A binder for this site on 2-amino-4-hydroxy-6-hydroxymethyldihydropteridine pyrophosphokinase faced a mixed chemical problem. Acidic and basic side chains lay among aromatic and aliphatic ones, so nonpolar surface had to be covered without leaving nearby charges buried and unpaired. Variants of a 119-residue nanobody were each compared with the best design up to that point, termed the baseline. All structures and effects on binding were computed, and none was measured.

Target sequence: MNNIAYIALGSNIGDRETYLRQAVALLHQHAAVTVTKVSSIYETDPVGYEDQAQFLNMAVEIKTSLNPFELLELTQQIENELGRTREVRWGPRTADLDILLFNRENIETEQLIVPHPRMYERLFVLAPLAEICQQVEKEATSAETDQEGVRVWKQKSGVDEFVHSES

Starting nanobody, numbered sequentially rather than by an antibody scheme: QGQLVESGGGLVQPGGSLRLSCADAGSFFRYSPMAWYRQAPGKERELVARINSMGSTDYADFVKGRFTISRDNAKSTLYLQMNSLKPEDTAMYYCARIRKWLDEEDYYWGQGTRVTVSA

Predicted complex (target, then binder):
């Protein structure tokens, strides 16, 4: 019994690529989760923010036996684990993991909104997601996306290369 | 429904202490970043302290070691220990649960508890 979900990953401080790879690896090694697709990594300008580093953003497809709230808990555990590997005060930027889609379900609660209606206005979400998710291909080509400053930072390299961190 | 309920405010003399509590009736307290904000009459709401799910804390400069934020995940309760209170600490104090989504933060606010510091 497998659910299919899509998760956005972002990082804007420290060794951003390493944090993304560690986040994907922590997902993939979880007993109830298998990463099945990874997108290219994109770099996004921090529009409206001064002195912030540029974000690296990507998306992954997973298969999971977890329900949406159990998956949310796992994403938050991974975020916390990666923050714990730094000797840095409060900071939200080691790695962010957000559930984009869960099957074809619509979820709207205080804890979780999936799909989030504003995700379709975010090129830094849609560009990587469209590489791996057929549901979104139509949305990613929309001329109504207003965000600029999103570019491929590293071409996708497959799940095995990404999670085994040999480079 | 996932309501935040603050308590522990009141009238206290300068130099005194108060302990504020915020009970979170919602789920997911354990993994949520939490914060205390305050708002004095005629002023904008301002951060006092915040604590992430791992227990890392950040304080506004005006706190200068007088306040301590803490959390008890077993009781789903956030605390603010306030020592060496000054008249300028008089404000409505609000608990916040923070939900991050992508490049956004959504704040879920309690109703607040009033702190008055006067002779």

The first design combined S53->K in CDR2 with Y108->K in CDR3. Binder S53 had hydrogen-bonded to target N80, and Y108 had rested against target E110. Owing to these mutations, the predicted complex weakened. No reliable pose emerged to explain the loss, which could not be assigned to either lysine.

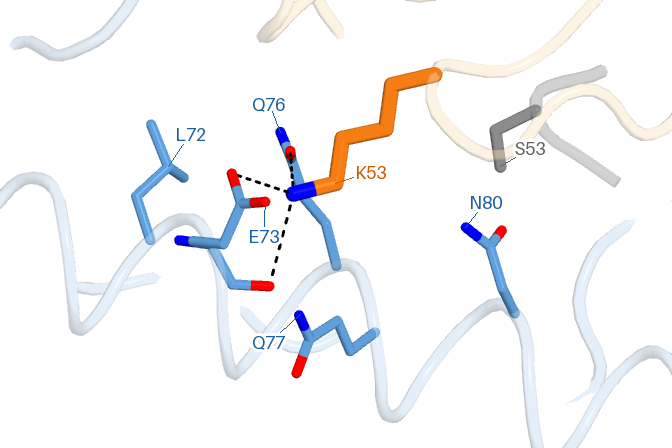
S53->K near target Q76, Q77 and N80, with the old side chain in gray, the new one in orange and target residues in blue. In every panel, a dashed line is a polar contact in that particular model; only those that persist from model to model count as bonds in the text.

Y31->R replaced a CDR1 tyrosine that lay against target E73, Q76 and Q77 and hydrogen-bonded to E73 and Q77. Compared with the baseline, this binder showed essentially no change in predicted affinity, and it was not retained. In a shifted pose, the arginine formed a salt bridge with target E73 and touched Q111, while binder F28 and P33 lost some packing. The gains and losses may have cancelled.

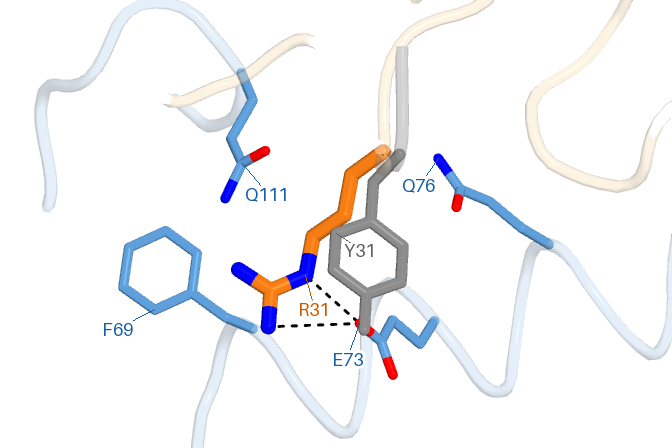
Y31->R with target F69, E73, Q76 and Q111, the old binder superposed on the new pose.

Next examined was Y31->T, which removed the same tyrosine, together with E104->Q, which neutralized a CDR3 glutamate paired with target R118 and R122. Modelled binding was largely unaffected, and the baseline stood. The variant could not be placed with confidence, leaving this tolerance unexplained.

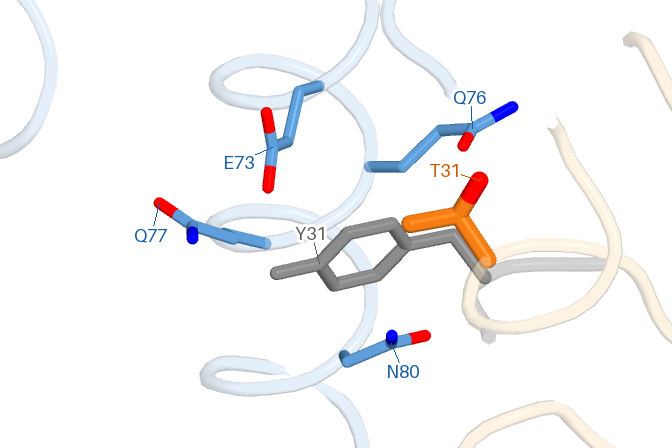
Y31->T with target E73, Q76, Q77 and N80, the variant superposed on the earlier pose.

I51->Y enlarged a CDR2 residue that only grazed target W90. Following this mutation, the complex showed impaired binding in the prediction. Its geometry was uncertain, but this position usually faces into a nanobody's fold, so the tyrosine may have disturbed the loop.

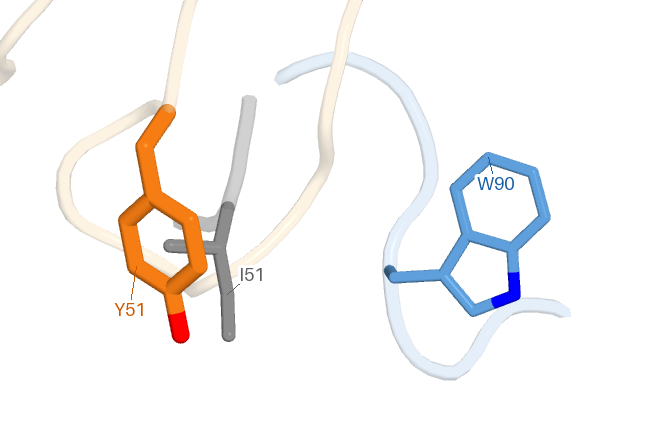
I51->Y beside target W90.

N52->W put an indole in place of the neighbouring asparagine, which had contacted target W90. The mutant looked like a step backward in computed binding. No dependable pose was obtained, and a poor fit of the bulky ring remained only a possibility.

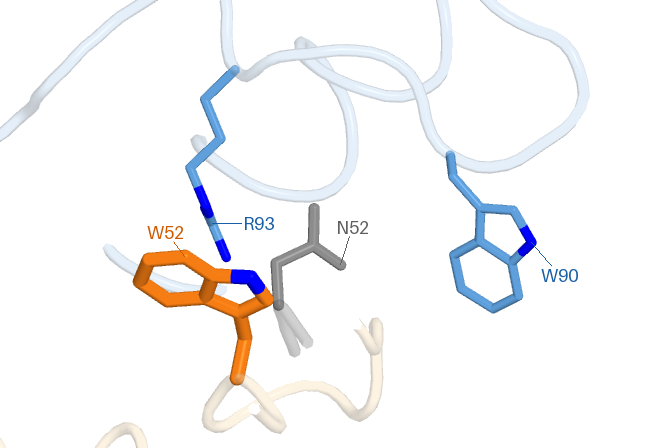
N52->W near target W90 and R93.

W101->F reduced the size of a CDR3 aromatic that sat among target D98, H116, R118 and M119. Owing to this mutation, the predicted complex strengthened greatly, and the design became the baseline. The phenyl ring kept its contacts with target D98, H116 and M119 and reached L100. The pose also shifted, bringing binder F28 against target T109 and binder Y31 against target F69. The smaller ring probably fitted the pocket better and let the whole nanobody settle differently.

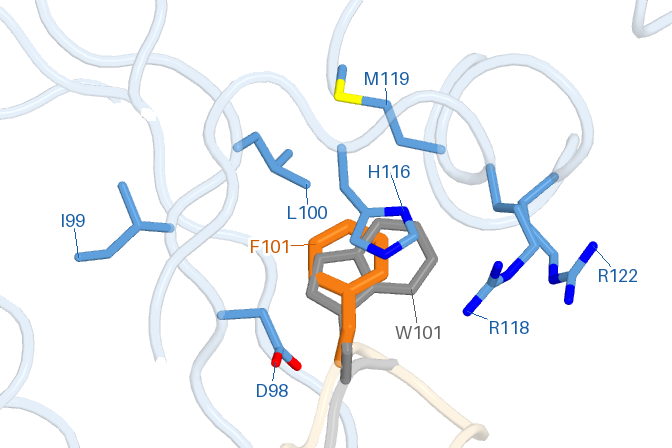
W101->F among target D98, L100, H116, R118 and M119.

The seventh design restored tryptophan to that pocket through F101->W and added D106->Q at an aspartate salt-bridged to target R118. Relative to the baseline, it showed a large loss of predicted affinity. No trustworthy pose was available. The preceding design suggested that the tryptophan could account for much of the loss, leaving the effect of the glutamine unknown.

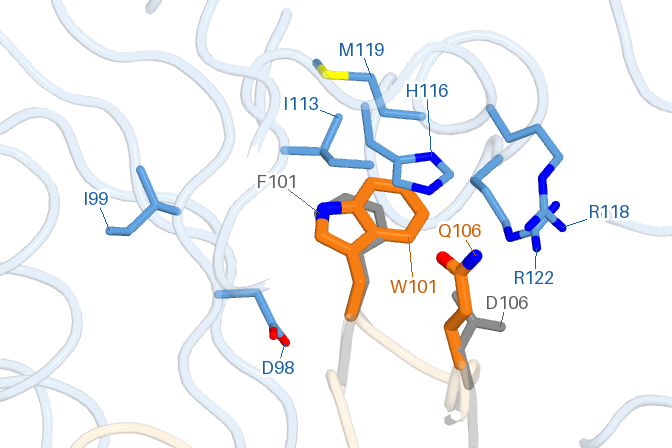
F101->W and D106->Q with target D98, H116, R118, M119 and R122.

E104->Q was then examined alone, at a glutamate that lay against target R118 and formed salt bridges with both R118 and R122. Modelled binding was sharply diminished. The glutamine still touched and hydrogen-bonded to target R118, but both ion pairs disappeared and the pose moved. The charge therefore seemed important in this baseline, although its removal had been tolerated alongside Y31->T in the starting design.

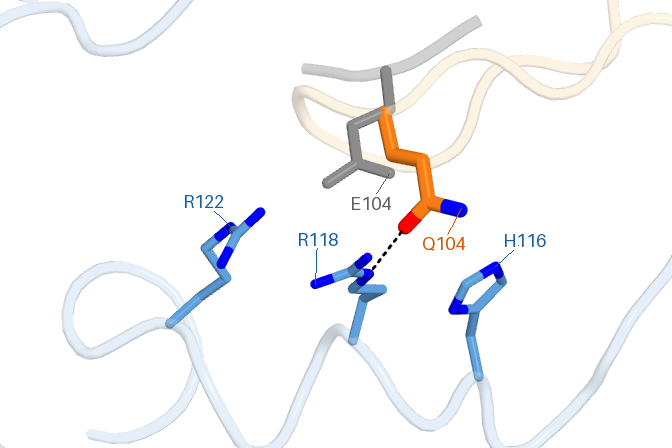
E104->Q beside target H116, R118 and R122.

M54->H exchanged a CDR2 methionine that lay along the target helix at Q76, Q77 and N80. Following the mutation, predicted binding was severely impaired. The histidine merely brushed target N80, suggesting that a rigid, polar ring could not follow the helical surface as the flexible thioether chain had.

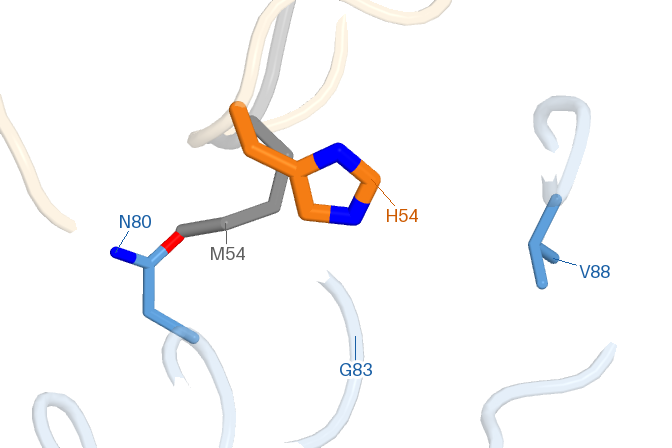
M54->H with target N80, G83 and V88, the old binder superposed on the new pose.

The tenth design joined S53->E with L102->R. The serine had hydrogen-bonded to target Q76, while the leucine had contacted target D98, F124 and V125 and bonded through its backbone to R93 and D98. This mutant appeared to be a setback for predicted binding. In an altered pose, the glutamate paired with target R93, and the arginine paired with target D98 and reached L9, G10, F55 and N57. These salt bridges may not have repaid the cost of burying charge, though neither mutation was tested alone.

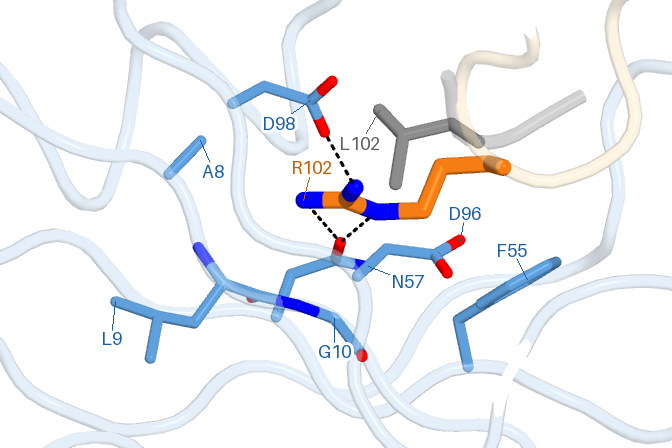
L102->R with target L9, G10, F55, N57 and D98, the old binder superposed on the new pose.

G26->M and N52->T were introduced together, at a CDR1 glycine that scarcely reached target E110 and an asparagine that now hydrogen-bonded to target N80. Owing to the pair, the modelled complex weakened markedly. The methionine lay against target E110, but the threonine made no stable contact, and binder S32 lost its hydrogen bond to target Q111. Loss of the asparagine's bond or of the glycine's backbone freedom could have been responsible.

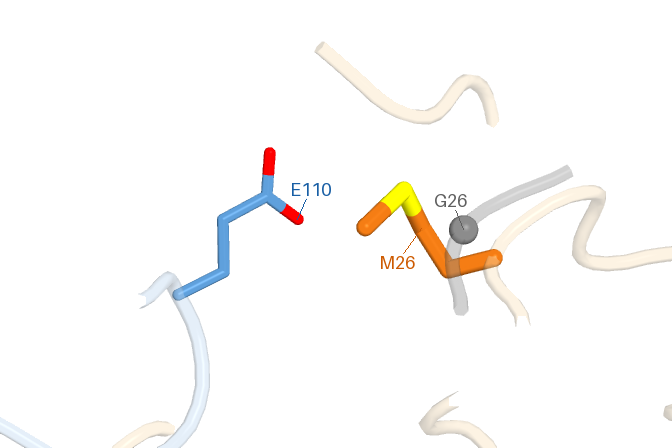
G26->M beside target E110.

F28->L substituted an aliphatic side chain for a CDR1 ring that touched target F69, T109 and Q111. Against the baseline, the binder showed a loss of predicted affinity. The leucine kept the same partners, so local contacts did not readily explain the result. Elsewhere, binder E105 lost a salt bridge to target R93.

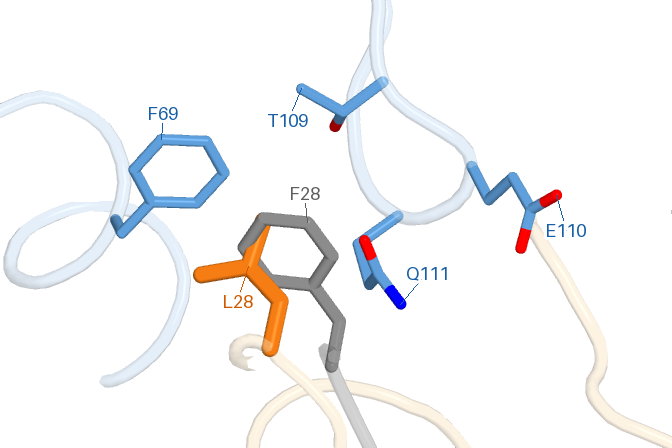
F28->L among target F69, T109, E110 and Q111.

Y59->M was examined together with D103->A. The CDR2 tyrosine had lightly touched target R89 and W90, and the CDR3 aspartate had formed a salt bridge with target R122. Computed binding was enhanced, and both mutations entered the baseline. The methionine had no persistent target contact, whereas the alanine met target F55, and binder F101 gained contact with target R118. A small nonpolar residue may have suited the aromatic neighbour better than a carboxylate, but the two contributions were not separated.

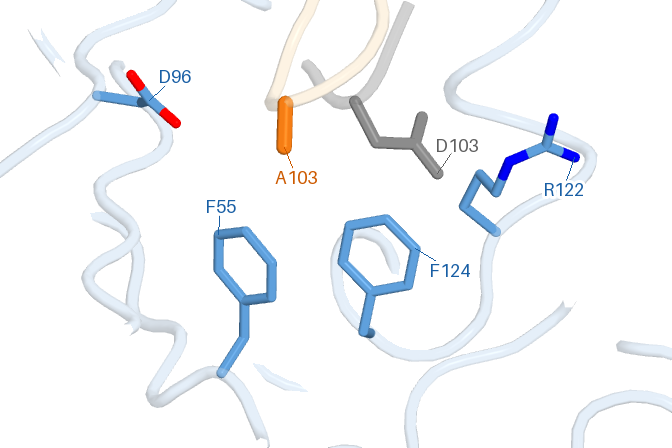
D103->A near target F55, D96, R122 and F124.

K100->Y replaced a CDR3 lysine that bridged target E79 and D98 and donated a hydrogen bond to the backbone of L97. Following this mutation, the complex showed greatly impaired binding in the model. The tyrosine only skimmed target W90, G91 and D98, and the pose changed. A neutral ring presumably could not stand in for an ammonium group between two carboxylates.

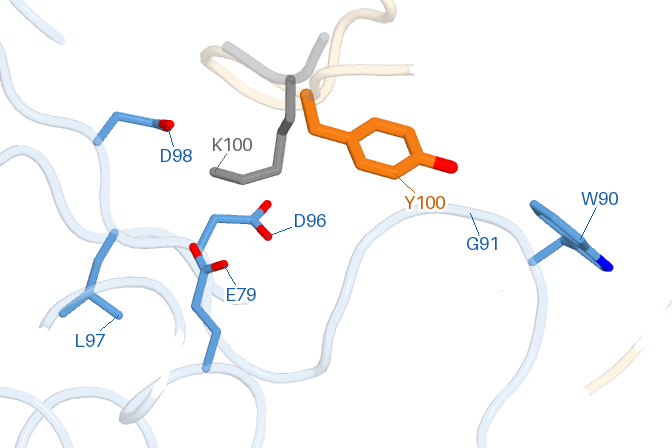
K100->Y with target E79, W90, G91, L97 and D98.

F28->D placed a carboxylate where the phenyl ring had contacted target F69, T109, E110 and Q111. The mutant looked like an improvement in predicted binding and became the baseline. The aspartate hydrogen-bonded to target T109 and to the backbone of E110 and Q111, while binder S27 gained a backbone hydrogen bond and binder R97 a salt bridge, both with target E110. Short carboxylates are good acceptors for the backbone amides of a loop, which probably outweighed the nearby negative charge of target E110.

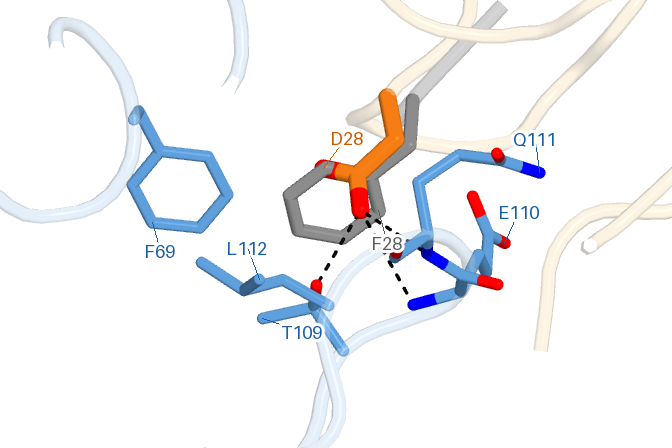
F28->D with target F69, T109, E110 and Q111.

The sixteenth design withdrew that aspartate from the target loop through D28->F and added F101->Y at the ring enclosed by target D98, L100, H116, R118 and M119. Owing to these mutations, the predicted complex weakened substantially. Binder F28 lay on target F69, L72, E73 and Q111 without the loop hydrogen bonds. The tyrosine bonded to the backbone of target I99 but lost L100, R118 and M119. The reversion probably explained part of the decline, and the hydroxyl may have added to it.

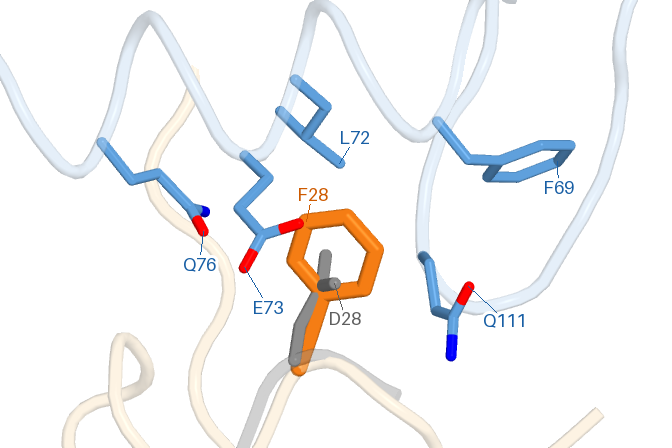
D28->F with target F69, L72, E73 and Q111, the old binder superposed on the new pose.

D28->P replaced the same aspartate, with its bonds to target T109, E110 and Q111, by a cyclic residue. In comparison with the baseline, predicted affinity fell steeply. The proline retained only packing and a backbone hydrogen bond with target Q111, and binder G2 and S27 lost their bonds to target E110. Lacking both a side-chain acceptor and an amide hydrogen, proline probably could not sustain the network.

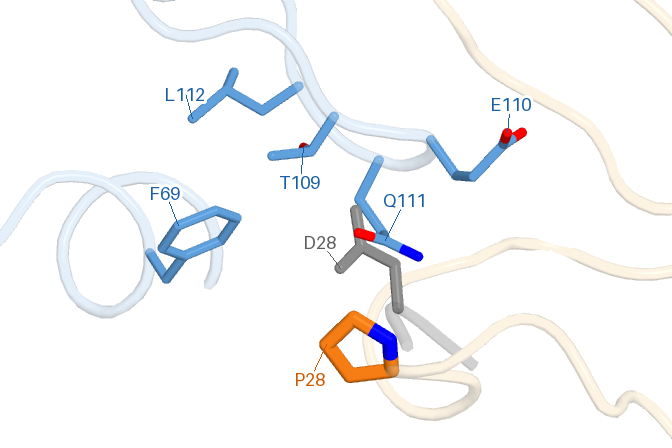
D28->P with target F69, T109, E110 and Q111.

The best design overall was the fifteenth, which carried F28->D, Y59->M, W101->F and D103->A. It had a confidently modelled interface and was predicted to bind far better than the starting nanobody.

Final sequence: QGQLVESGGGLVQPGGSLRLSCADAGSDFRYSPMAWYRQAPGKERELVARINSMGSTDMADFVKGRFTISRDNAKSTLYLQMNSLKPEDTAMYYCARIRKFLAEEDYYWGQGTRVTVSA

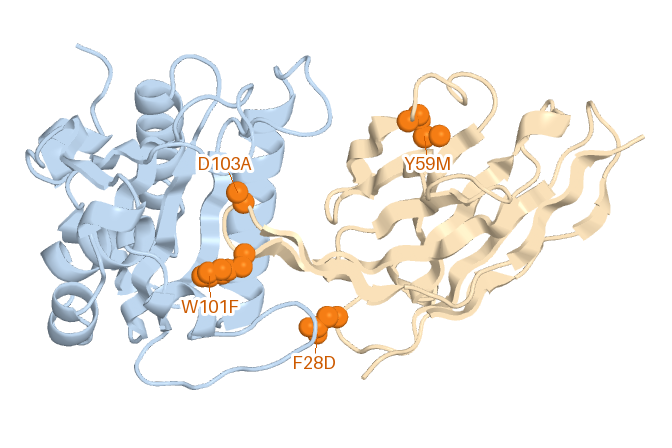
The whole final complex, with the target in pale blue, the binder in pale orange and side chains that differ from the start as orange spheres.

The predictions favored a CDR3 that combined closely fitted nonpolar residues with complementary charges. Phenylalanine at binder position 101 suited the pocket around target L100, H116 and M119 much better than tryptophan. Beside it, a lysine at 100 paired with target E79 and D98, and a glutamate at 104 with target R118 and R122. Leucine at binder 102, against target F124 and V125, and alanine at binder 103, against target F55, were also preferred, although only paired mutations supported them.

Outside CDR3, the models favored an aspartate at binder 28 to accept hydrogen bonds from the target T109–Q111 loop, with an asparagine at 52 and a flexible methionine at 54 along the helix bearing target N80. Binder position 31 appeared more permissive. The predictions argued against large aromatics at binder 51, 52 and 100, histidine at 54, leucine or proline at 28, and loss of the charge at 104 once F101 was present. Additional salt bridges did not by themselves ensure better predicted binding, and charge appeared useful chiefly where it also fitted the local geometry.